# Shaping a nanobody against anaphase-promoting complex subunit 2

Our target is subunit 2 of the anaphase-promoting complex, a ubiquitin ligase that drives cells through mitosis. The sequence comes from flowering plants and may represent a single domain.

Here is the target: MIDSSKTSVYGGSCEELLVGDEEGERCVASIEDQIRIEMTIYEKFIMGMLTNFGSMALDRIHNTLKMFCVADPTYDKSLQQLQSFLSGLVSEEKLELRDGMYFLKK

And here is our starting binder, a nanobody of 117 residues: DVQLVESGGGVVQPGGSLRLSCVASGYTGKFLFMGWYRQAPGKEREKVAHIAFDDLTLYADSAKGRFTISRDESKNTVYLQMNSLRPEDTAAYYCRAVNFEDLRDYWGQGTLVTVSS

Structure prediction before any mutation:
Amino acid sequence: MIDSSKTSVYGGSCEELLVGDEEGERCVASIEDQIRIEMTIYEKFIMGMLTNFGSMALDRIHNTLKMFCVADPTYDKSLQQLQSFLSGLVSEEKLELRDGMYFLKK
Amino acid sequence: DVQLVESGGGVVQPGGSLRLSCVASGYTGKFLFMGWYRQAPGKEREKVAHIAFDDLTLYADSAKGRFTISRDESKNTVYLQMNSLRPEDTAAYYCRAVNFEDLRDYWGQGTLVTVSS
């Protein structure tokens, strides 16, 4: 929190806190947290694709999102950023990754 | 075979409204998403709006706030309500659908929208 910086428990690096008081929650989110927030609107779309196809590789998920997205919001994530988001869903036990393919976790 | 048929195009004055419809026939499954594209003379085709199977809607910046995409699942129809039309909205408007089964694209033949005084 706290970006850091300060400690806090910060664990991290906030920058500040800018605003001085103990509100540890005023810190700026990490890059990974920001990707997660931006991608949350697509989570249900991704789950629907996996329900239908059973499994999909990273690049197929990526290309389908590029086909679906328009300008607001713009889908500007790299494959690595998408992979990071999907890894979060695996950690939350919403997906599994096996041999390069993502599956829904039941 | 799947066919998409657009309707609702026409000539309107600036500030006017039109409602486009696109009816899909020949397909009994669900589409992953459907949407509208447009192509003005001399320009590349561009996305206007998409609506997904779960009703998530996305819009181009030029359409946001003026156009509304919607669908009627019981009729396999997608609509584009276009309000506050401007001369730069003049284009051929095309319906697109992508099926769930194999992500195949389908396109309609287009309906012409002309905004002029």

We number sequentially along each chain, without an antibody numbering scheme. The structures and outcomes are all in silico predictions of how the chains meet, and nothing has been measured.

The site spans helical residues from I41 to F68 and the loop from C69 to P73. It offers hydrophobic side chains, including F45, M49, F53, M67 and F68, among polar ones such as K44, N52, R60 and T64. Both chains have an F53, so I will always say whose I mean.

Each candidate adds mutations to the parent sequence, our best design so far. Mutated residues always belong to the binder.

## T57A + V98W

Relative to the parent sequence, here the starting design, T57A + V98W makes the predicted interaction stronger. Position 57 in CDR2 has no steady contact before or after, and W98 in CDR3 lies against the target's M67, as valine did.

The pose shifts, however. The binder's L32, F53 and L56 gain the target's T64, M49 and K44, respectively, while its K47 loses backbone hydrogen bonds to K66 and C69, and its L58 leaves V70. The new seating may explain the gain, though we cannot credit either mutation alone. We carry both forward.

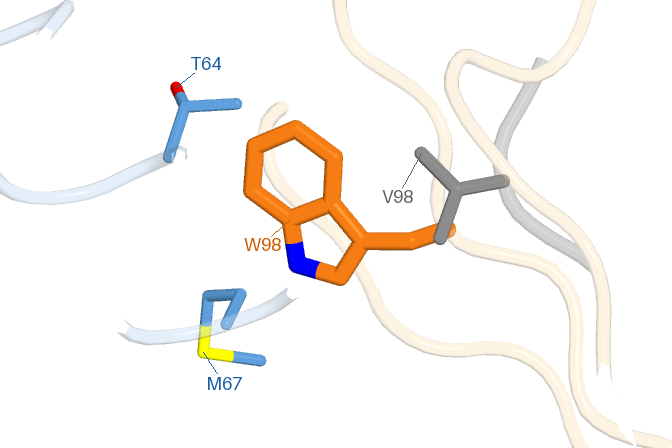
V98W appears beside target T64 and M67, with the old side chain gray, the new one orange and the target's residues blue. Each close-up shows one of several predicted models, with close polar atoms joined by dashes; the text counts only contacts that most of the models share.

## H50Y + Y59W + L103N

For H50Y + Y59W + L103N, the model expects binding to fall sharply, and it finds no reliable pose. In the parent, H50 in CDR2 rests on the target's F68 and hydrogen bonds to its backbone. Y59 only grazes target A71 and D72, and L103 in CDR3 grazes R60. A longer tyrosine may be unable to reproduce the histidine's bond, but that is an inference. The parent stays.

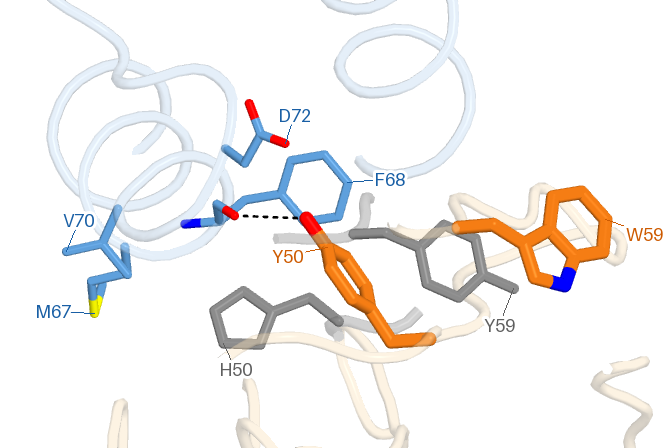
H50Y + Y59W is shown with target M67, F68, V70 and D72.

## A52G + L58F

It seems that the A52G + L58F variant binds far less strongly than the parent, with no trustworthy pose predicted. Both positions are in CDR2, where A52 sits against target F45 and F68, and L58 nestles among I41, F68, C69 and P73. Glycine removes a methyl group and loosens the backbone, while phenylalanine may crowd a space that suits leucine. We keep neither.

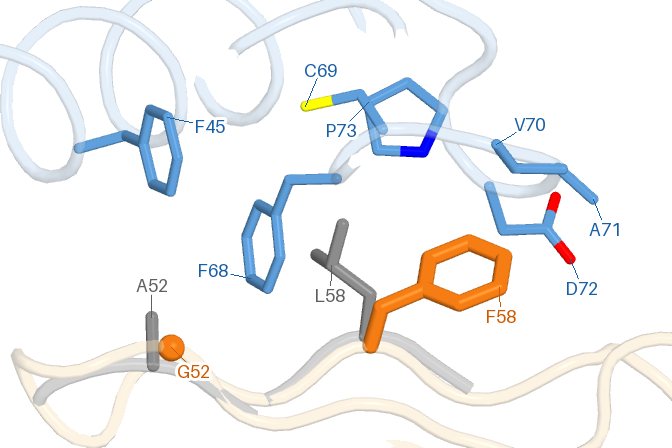
A52G + L58F is laid onto the parent's pose, near target F45, F68, C69 and P73.

## D54N + W98V + D102G

Compared with the parent, D54N + W98V + D102G strengthens the predicted interaction. In CDR2, D54 had no steady partner, whereas N54 brushes target K44 and G48. The restored V98 still meets M67, so that contact needs no large ring. Position 102 in CDR3 stays out of steady contact, but neighboring L103 now packs against target T64 and M67.

Perhaps glycine lets the loop settle closer, or shedding two negative charges helps. This candidate becomes the parent.

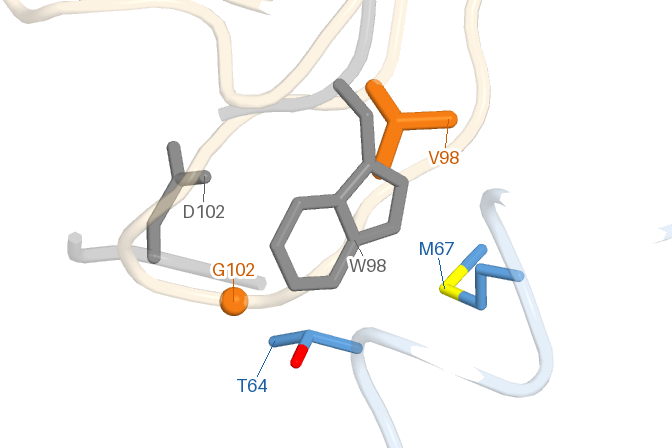
W98V + D102G is shown with target T64 and M67.

## Y59W + F100V

For Y59W + F100V, the model expects binding to fall. Position 59 barely reaches the target's D72 with either ring. In CDR3, V100 keeps the backbone hydrogen bond to target R60 and the contact with the target's F53, but loses M56. Although binder N54 gains packing on G48, the shorter side chain at 100 plausibly leaves hydrophobic surface uncovered. The parent stands.

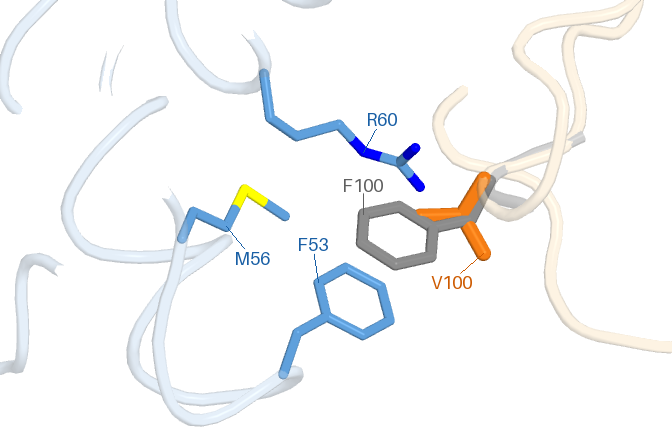
F100V is shown with target F53, M56 and R60.

## L58R + F100M

The L58R + F100M variant is predicted to bind much less strongly than the parent. R58 keeps target I41 and F68 but loses C69 and P73, and it brings a charge into largely nonpolar surroundings. M100 touches the target's N52 and F53, giving up M56 and the bond to R60.

Elsewhere, framework K47 loses its hydrogen bond to the backbone of target A71, and the binder's F53 moves from the target's N52 and F53 to F45. Both ends of the interface are disturbed, and we drop the pair.

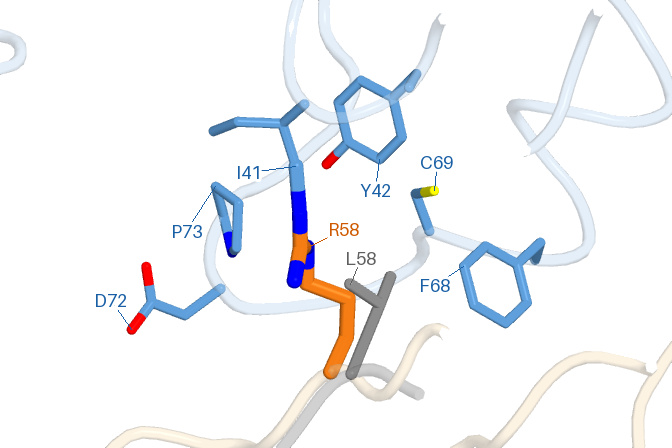
L58R is shown with target I41, F68, C69 and P73.

## L56F + E101D

Relative to the parent, L56F + E101D makes the predicted interaction much weaker. L56 in CDR2 lies across target K44, F45 and F68; phenylalanine keeps F68 but trades the other two for I41. In CDR3, D101 lacks the backbone hydrogen bond that E101 made to target R60.

The binder's F53, L58 and F100 also lose M49, I41 and M56, respectively. The ring may be displacing its neighbors, so staying hydrophobic need not preserve the fit. Neither mutation is kept.

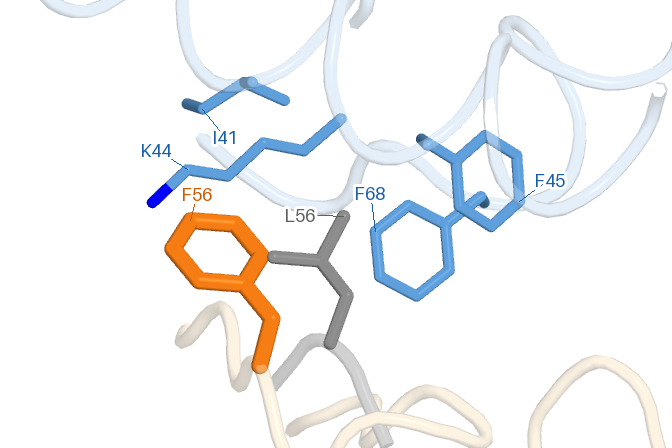
L56F is shown with target I41, K44, F45 and F68.

## L56M + L103F

With L56M + L103F, the model expects binding to drop. M56 retains target K44 and F45 and reaches I41, but lets go of F68. F103 retains T64 and M67 and exchanges N63 for R60. Leucine's branched shape may bridge F45 and F68 better than methionine does, though either mutation could carry the cost. We stay with the parent.

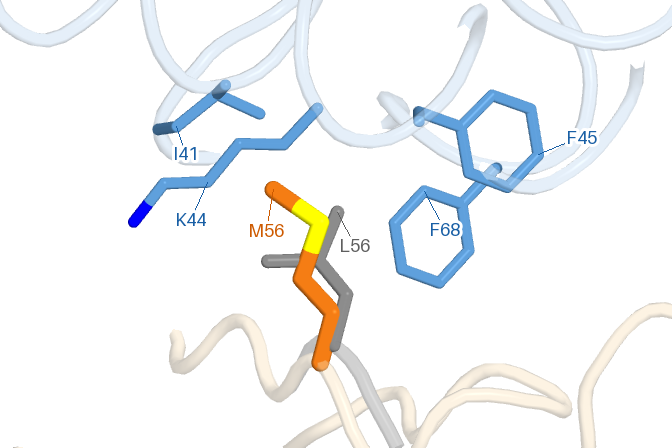
L56M is shown with target I41, K44, F45 and F68.

## L32Y + F33V

It seems that L32Y + F33V binds far less strongly than the parent, and the model cannot place it with confidence. In the parent's CDR1, L32 touches target F45, M49 and T64, while F33 covers M67 and F68. Tyrosine adds bulk and a hydroxyl to a mostly greasy patch, and valine may be too short to replace the ring next door. We set both aside.

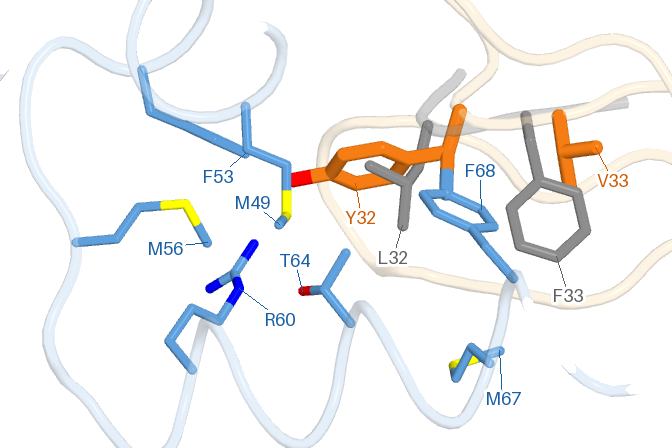
L32Y + F33V is shown with target M49, T64, M67 and F68.

## N54S + L103M

Against the parent, N54S + L103M makes the predicted interaction stronger. The smaller S54 packs against target G48, which asparagine only brushed. M103 keeps N63 and T64 and exchanges M67 for R60. Meanwhile, binder L32 moves from F45 to the target's F53, and the binder's F53 loses G48 and M49.

Serine may fit well where glycine leaves the helix open, and flexible methionine can lie along the nonpolar parts of polar side chains. But F103 also reached R60, so that contact alone is no explanation. Both mutations enter the parent.

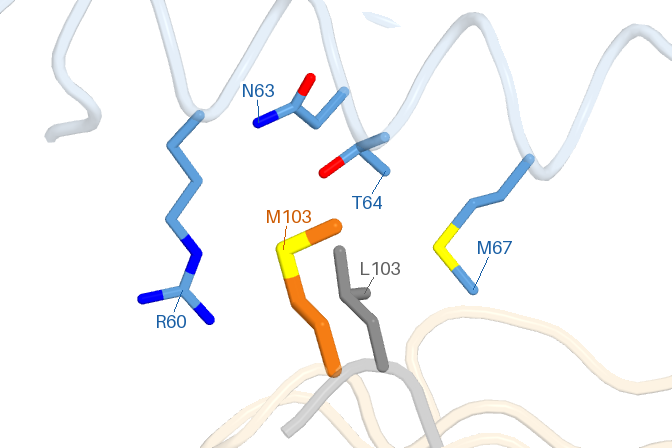
L103M is shown with target R60, N63, T64 and M67.

## F31W + H50M

For F31W + H50M, the model expects a steep fall in binding. Position 31 in CDR1 only skims the target's F53 with either ring. M50 still touches target F68, but its side chain cannot supply histidine's hydrogen bond to the backbone. Binder L58 also loses C69. This suggests that position 50 needs polar chemistry as well as packing. The parent is unchanged.

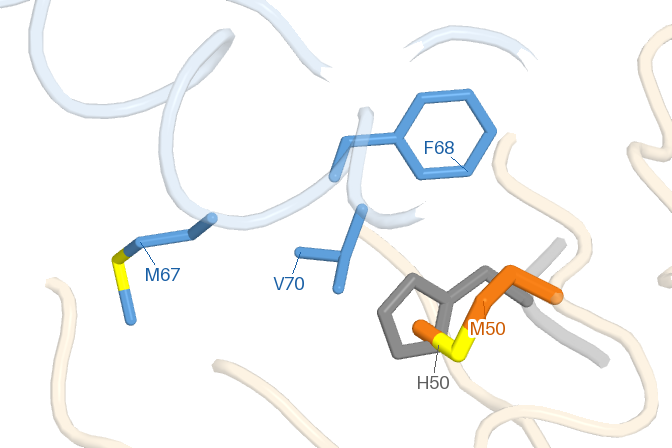
H50M is shown with target M67, F68 and V70.

## L32F + L58V + Y59I

The L32F + L58V + Y59I variant is expected to bind far less strongly than the parent, and no dependable pose emerges. Phenylalanine enlarges the residue facing the target's M49 and F53, while valine shortens the one reaching I41, F68, C69 and P73. Y59 hardly touched D72, so crowding at 32 or a gap at 58 seems the likelier cause. None is retained.

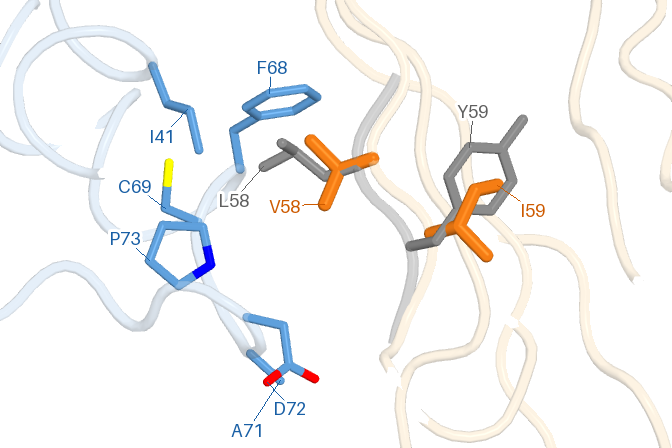
L58V + Y59I is laid onto the parent's pose, near target I41, F68, C69, D72 and P73.

## L32P + F33L + L58R

Relative to the parent, L32P + F33L + L58R greatly weakens the predicted interaction, leaving the pose uncertain. Proline constrains CDR1 where leucine met the target's M49 and F53. L33 removes the ring over M67 and F68, and R58 again puts a charge beside I41 and F68. Any of these could be responsible, and we keep the parent.

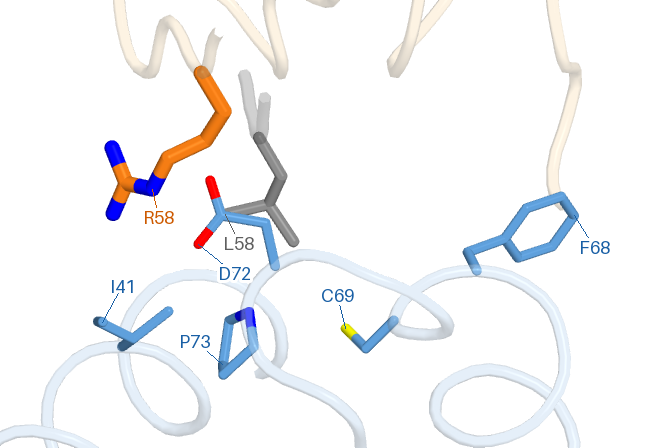
L58R is shown with target I41, F68, C69, D72 and P73.

## E101W + M103Y

For E101W + M103Y, the model expects binding to plunge and offers no convincing pose. In this parent, E101 barely meets target R60, while M103 lies along R60, N63 and T64. Two bulky rings may keep CDR3 from settling against that helix. We discard both.

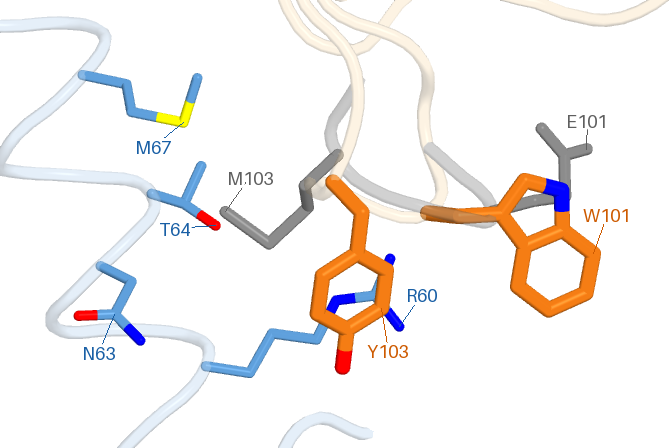
E101W + M103Y is laid onto the parent's pose, near target R60, N63, T64 and M67.

## L32I + I51S

The L32I + I51S variant is predicted to bind about as strongly as the parent. I32 preserves contact with the target's M49 and F53 and adds F45, while binder F100 regains M56. Position 51 in CDR2 only grazes target F68 either way. An aliphatic residue of leucine's size appears acceptable at 32, although the added contacts bring no clear gain. The parent remains.

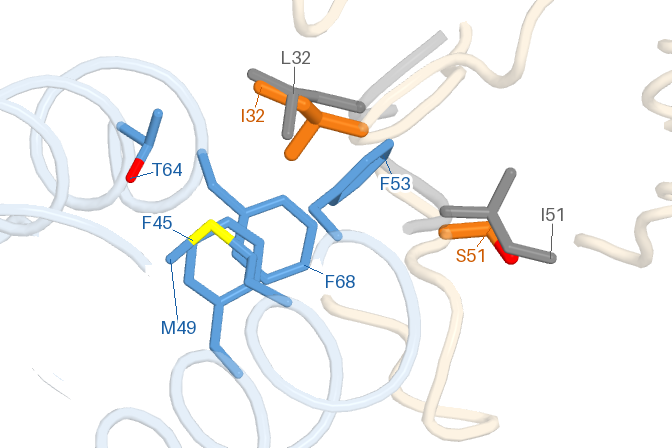
L32I + I51S is shown with target F45, M49, F53 and F68.

## L32F + L56P

Compared with the parent, L32F + L56P makes the predicted interaction far weaker, without a reliable pose. Again we have a ring where leucine fitted against the target's M49 and F53. Proline at 56 may bend CDR2, and it lacks leucine's reach toward target K44, F45 and F68. Neither goes forward.

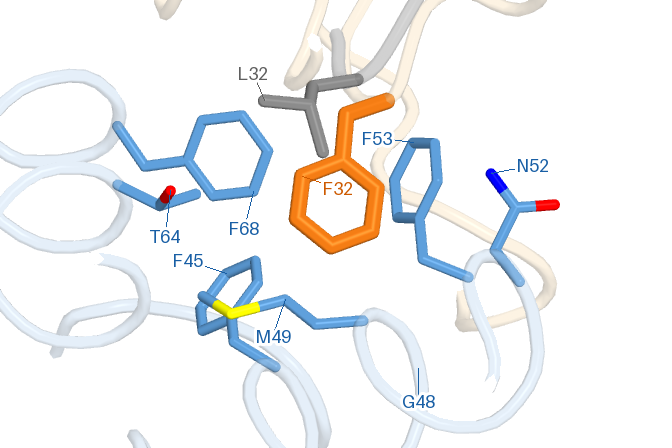
L32F is shown with target F45, M49, F53 and F68.

## F33L + L58V

With F33L + L58V, the model expects binding to fall a long way, and the pose is unresolved. Both mutations stay hydrophobic, but both shrink side chains that touch the target's F68. F33 also covered M67, and L58 reached I41, C69 and P73. Lost packing around F68 is a reasonable reading. We hold on to the parent.

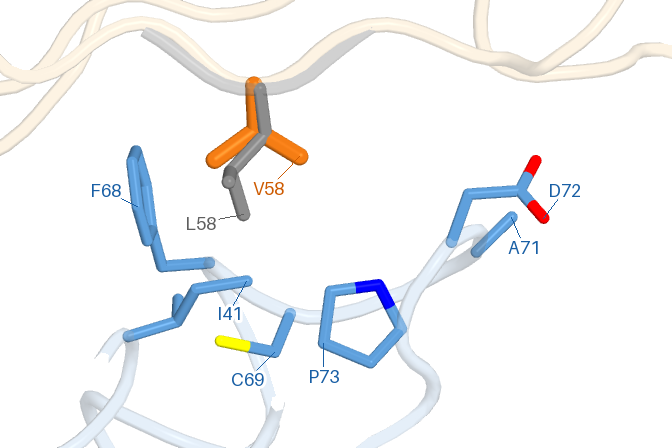
L58V is laid onto the parent's pose, near target I41, F68, C69 and P73.

## F31I + H50Y + S54N

It seems from the model that F31I + H50Y + S54N binds much less strongly than the parent. Position 31 still barely meets the target's F53. Y50 packs against target F68 and V70 but loses the hydrogen bond to F68, while N54 trades packing on G48 for a bond to the K44 backbone.

Binder K30 gains a backbone partner in N52, but K47 and D61 lose their hydrogen bonds to target A71 and D72, and L56 leaves K44. Tyrosine may be prying the binder away from the target's loop. The parent stays.

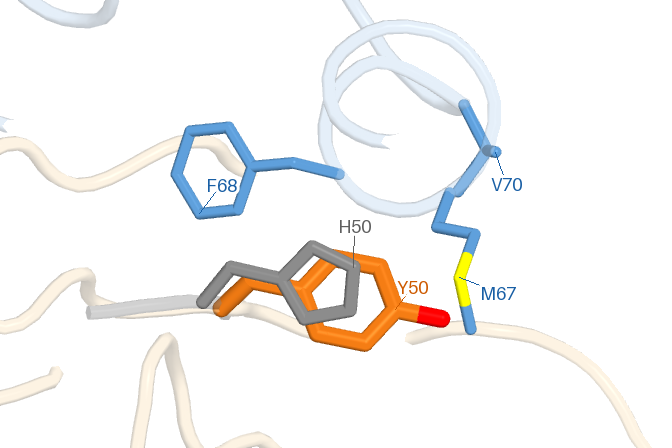
H50Y is shown with target M67, F68 and V70.

## L32W + L56D + F100E

Relative to the parent, L32W + L56D + F100E makes the predicted interaction far weaker, and no credible pose is found. Tryptophan adds considerable bulk beside the target's M49 and F53. The acids replace hydrophobic residues that covered target F45 and F68, from position 56, and the target's F53, from position 100. Target K44 and R60 offer nearby positive charges, but these probably cannot repay the lost packing. We keep none of the three.

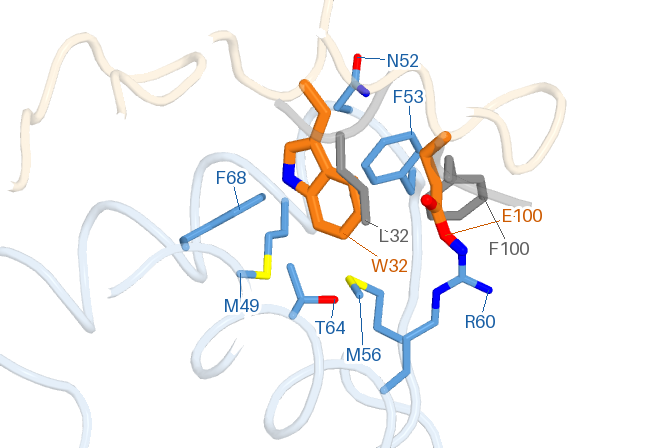
L32W + F100E is shown with target M49, F53, M56 and R60.

## The resulting design

The best design overall is the parent formed by N54S + L103M. It differs from the start by D54S + T57A + D102G + L103M, with position 98 back at valine. Its predicted binding is far stronger than the starting design's, and its interface is modelled with confidence.

Its sequence is: DVQLVESGGGVVQPGGSLRLSCVASGYTGKFLFMGWYRQAPGKEREKVAHIAFSDLALYADSAKGRFTISRDESKNTVYLQMNSLRPEDTAAYYCRAVNFEGMRDYWGQGTLVTVSS

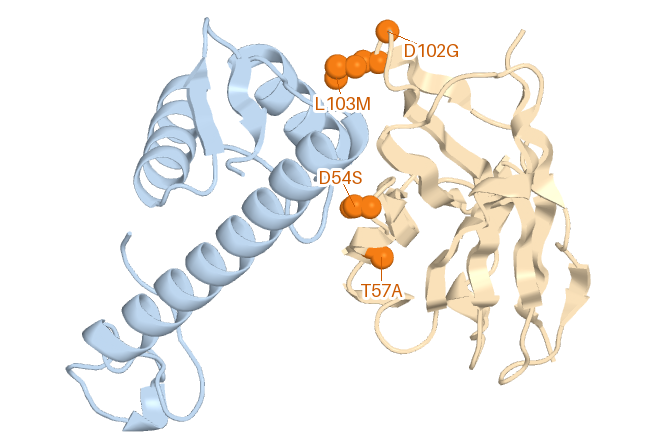
The whole final complex shows the target in pale blue, the binder in pale orange and the side chains that differ from the start as orange spheres.

## What this target wants

Every candidate combines mutations, so these preferences are inferences. Above all, the predictions favor a close fit around the target's F68. On the binder, that means aromatic F33, small A52, leucines at 56 and 58, and H50 with its hydrogen bond to the F68 backbone. Beside this cluster, binder K47 and D61 bond to the target's loop, and R96 bonds to the backbone of M67.

Over the target's F53, the predictions favor leucine or isoleucine at binder position 32 and phenylalanine at 100, with the binder's own F53 alongside. Valine suffices at 98. The modelled gains come with changes around this core, including serine at 54 against target G48, glycine at 102, and methionine at 103 along target R60, N63 and T64.

The predictions argue against rings at 32, 56 or 58, smaller residues at 33 or 58, and any of the tested replacements for H50. They also discourage charges or prolines in the hydrophobic contacts and added rings at the CDR3 edge. What they favor is side chains of the right size and shape, with the hydrogen bonds to the target's backbone left intact.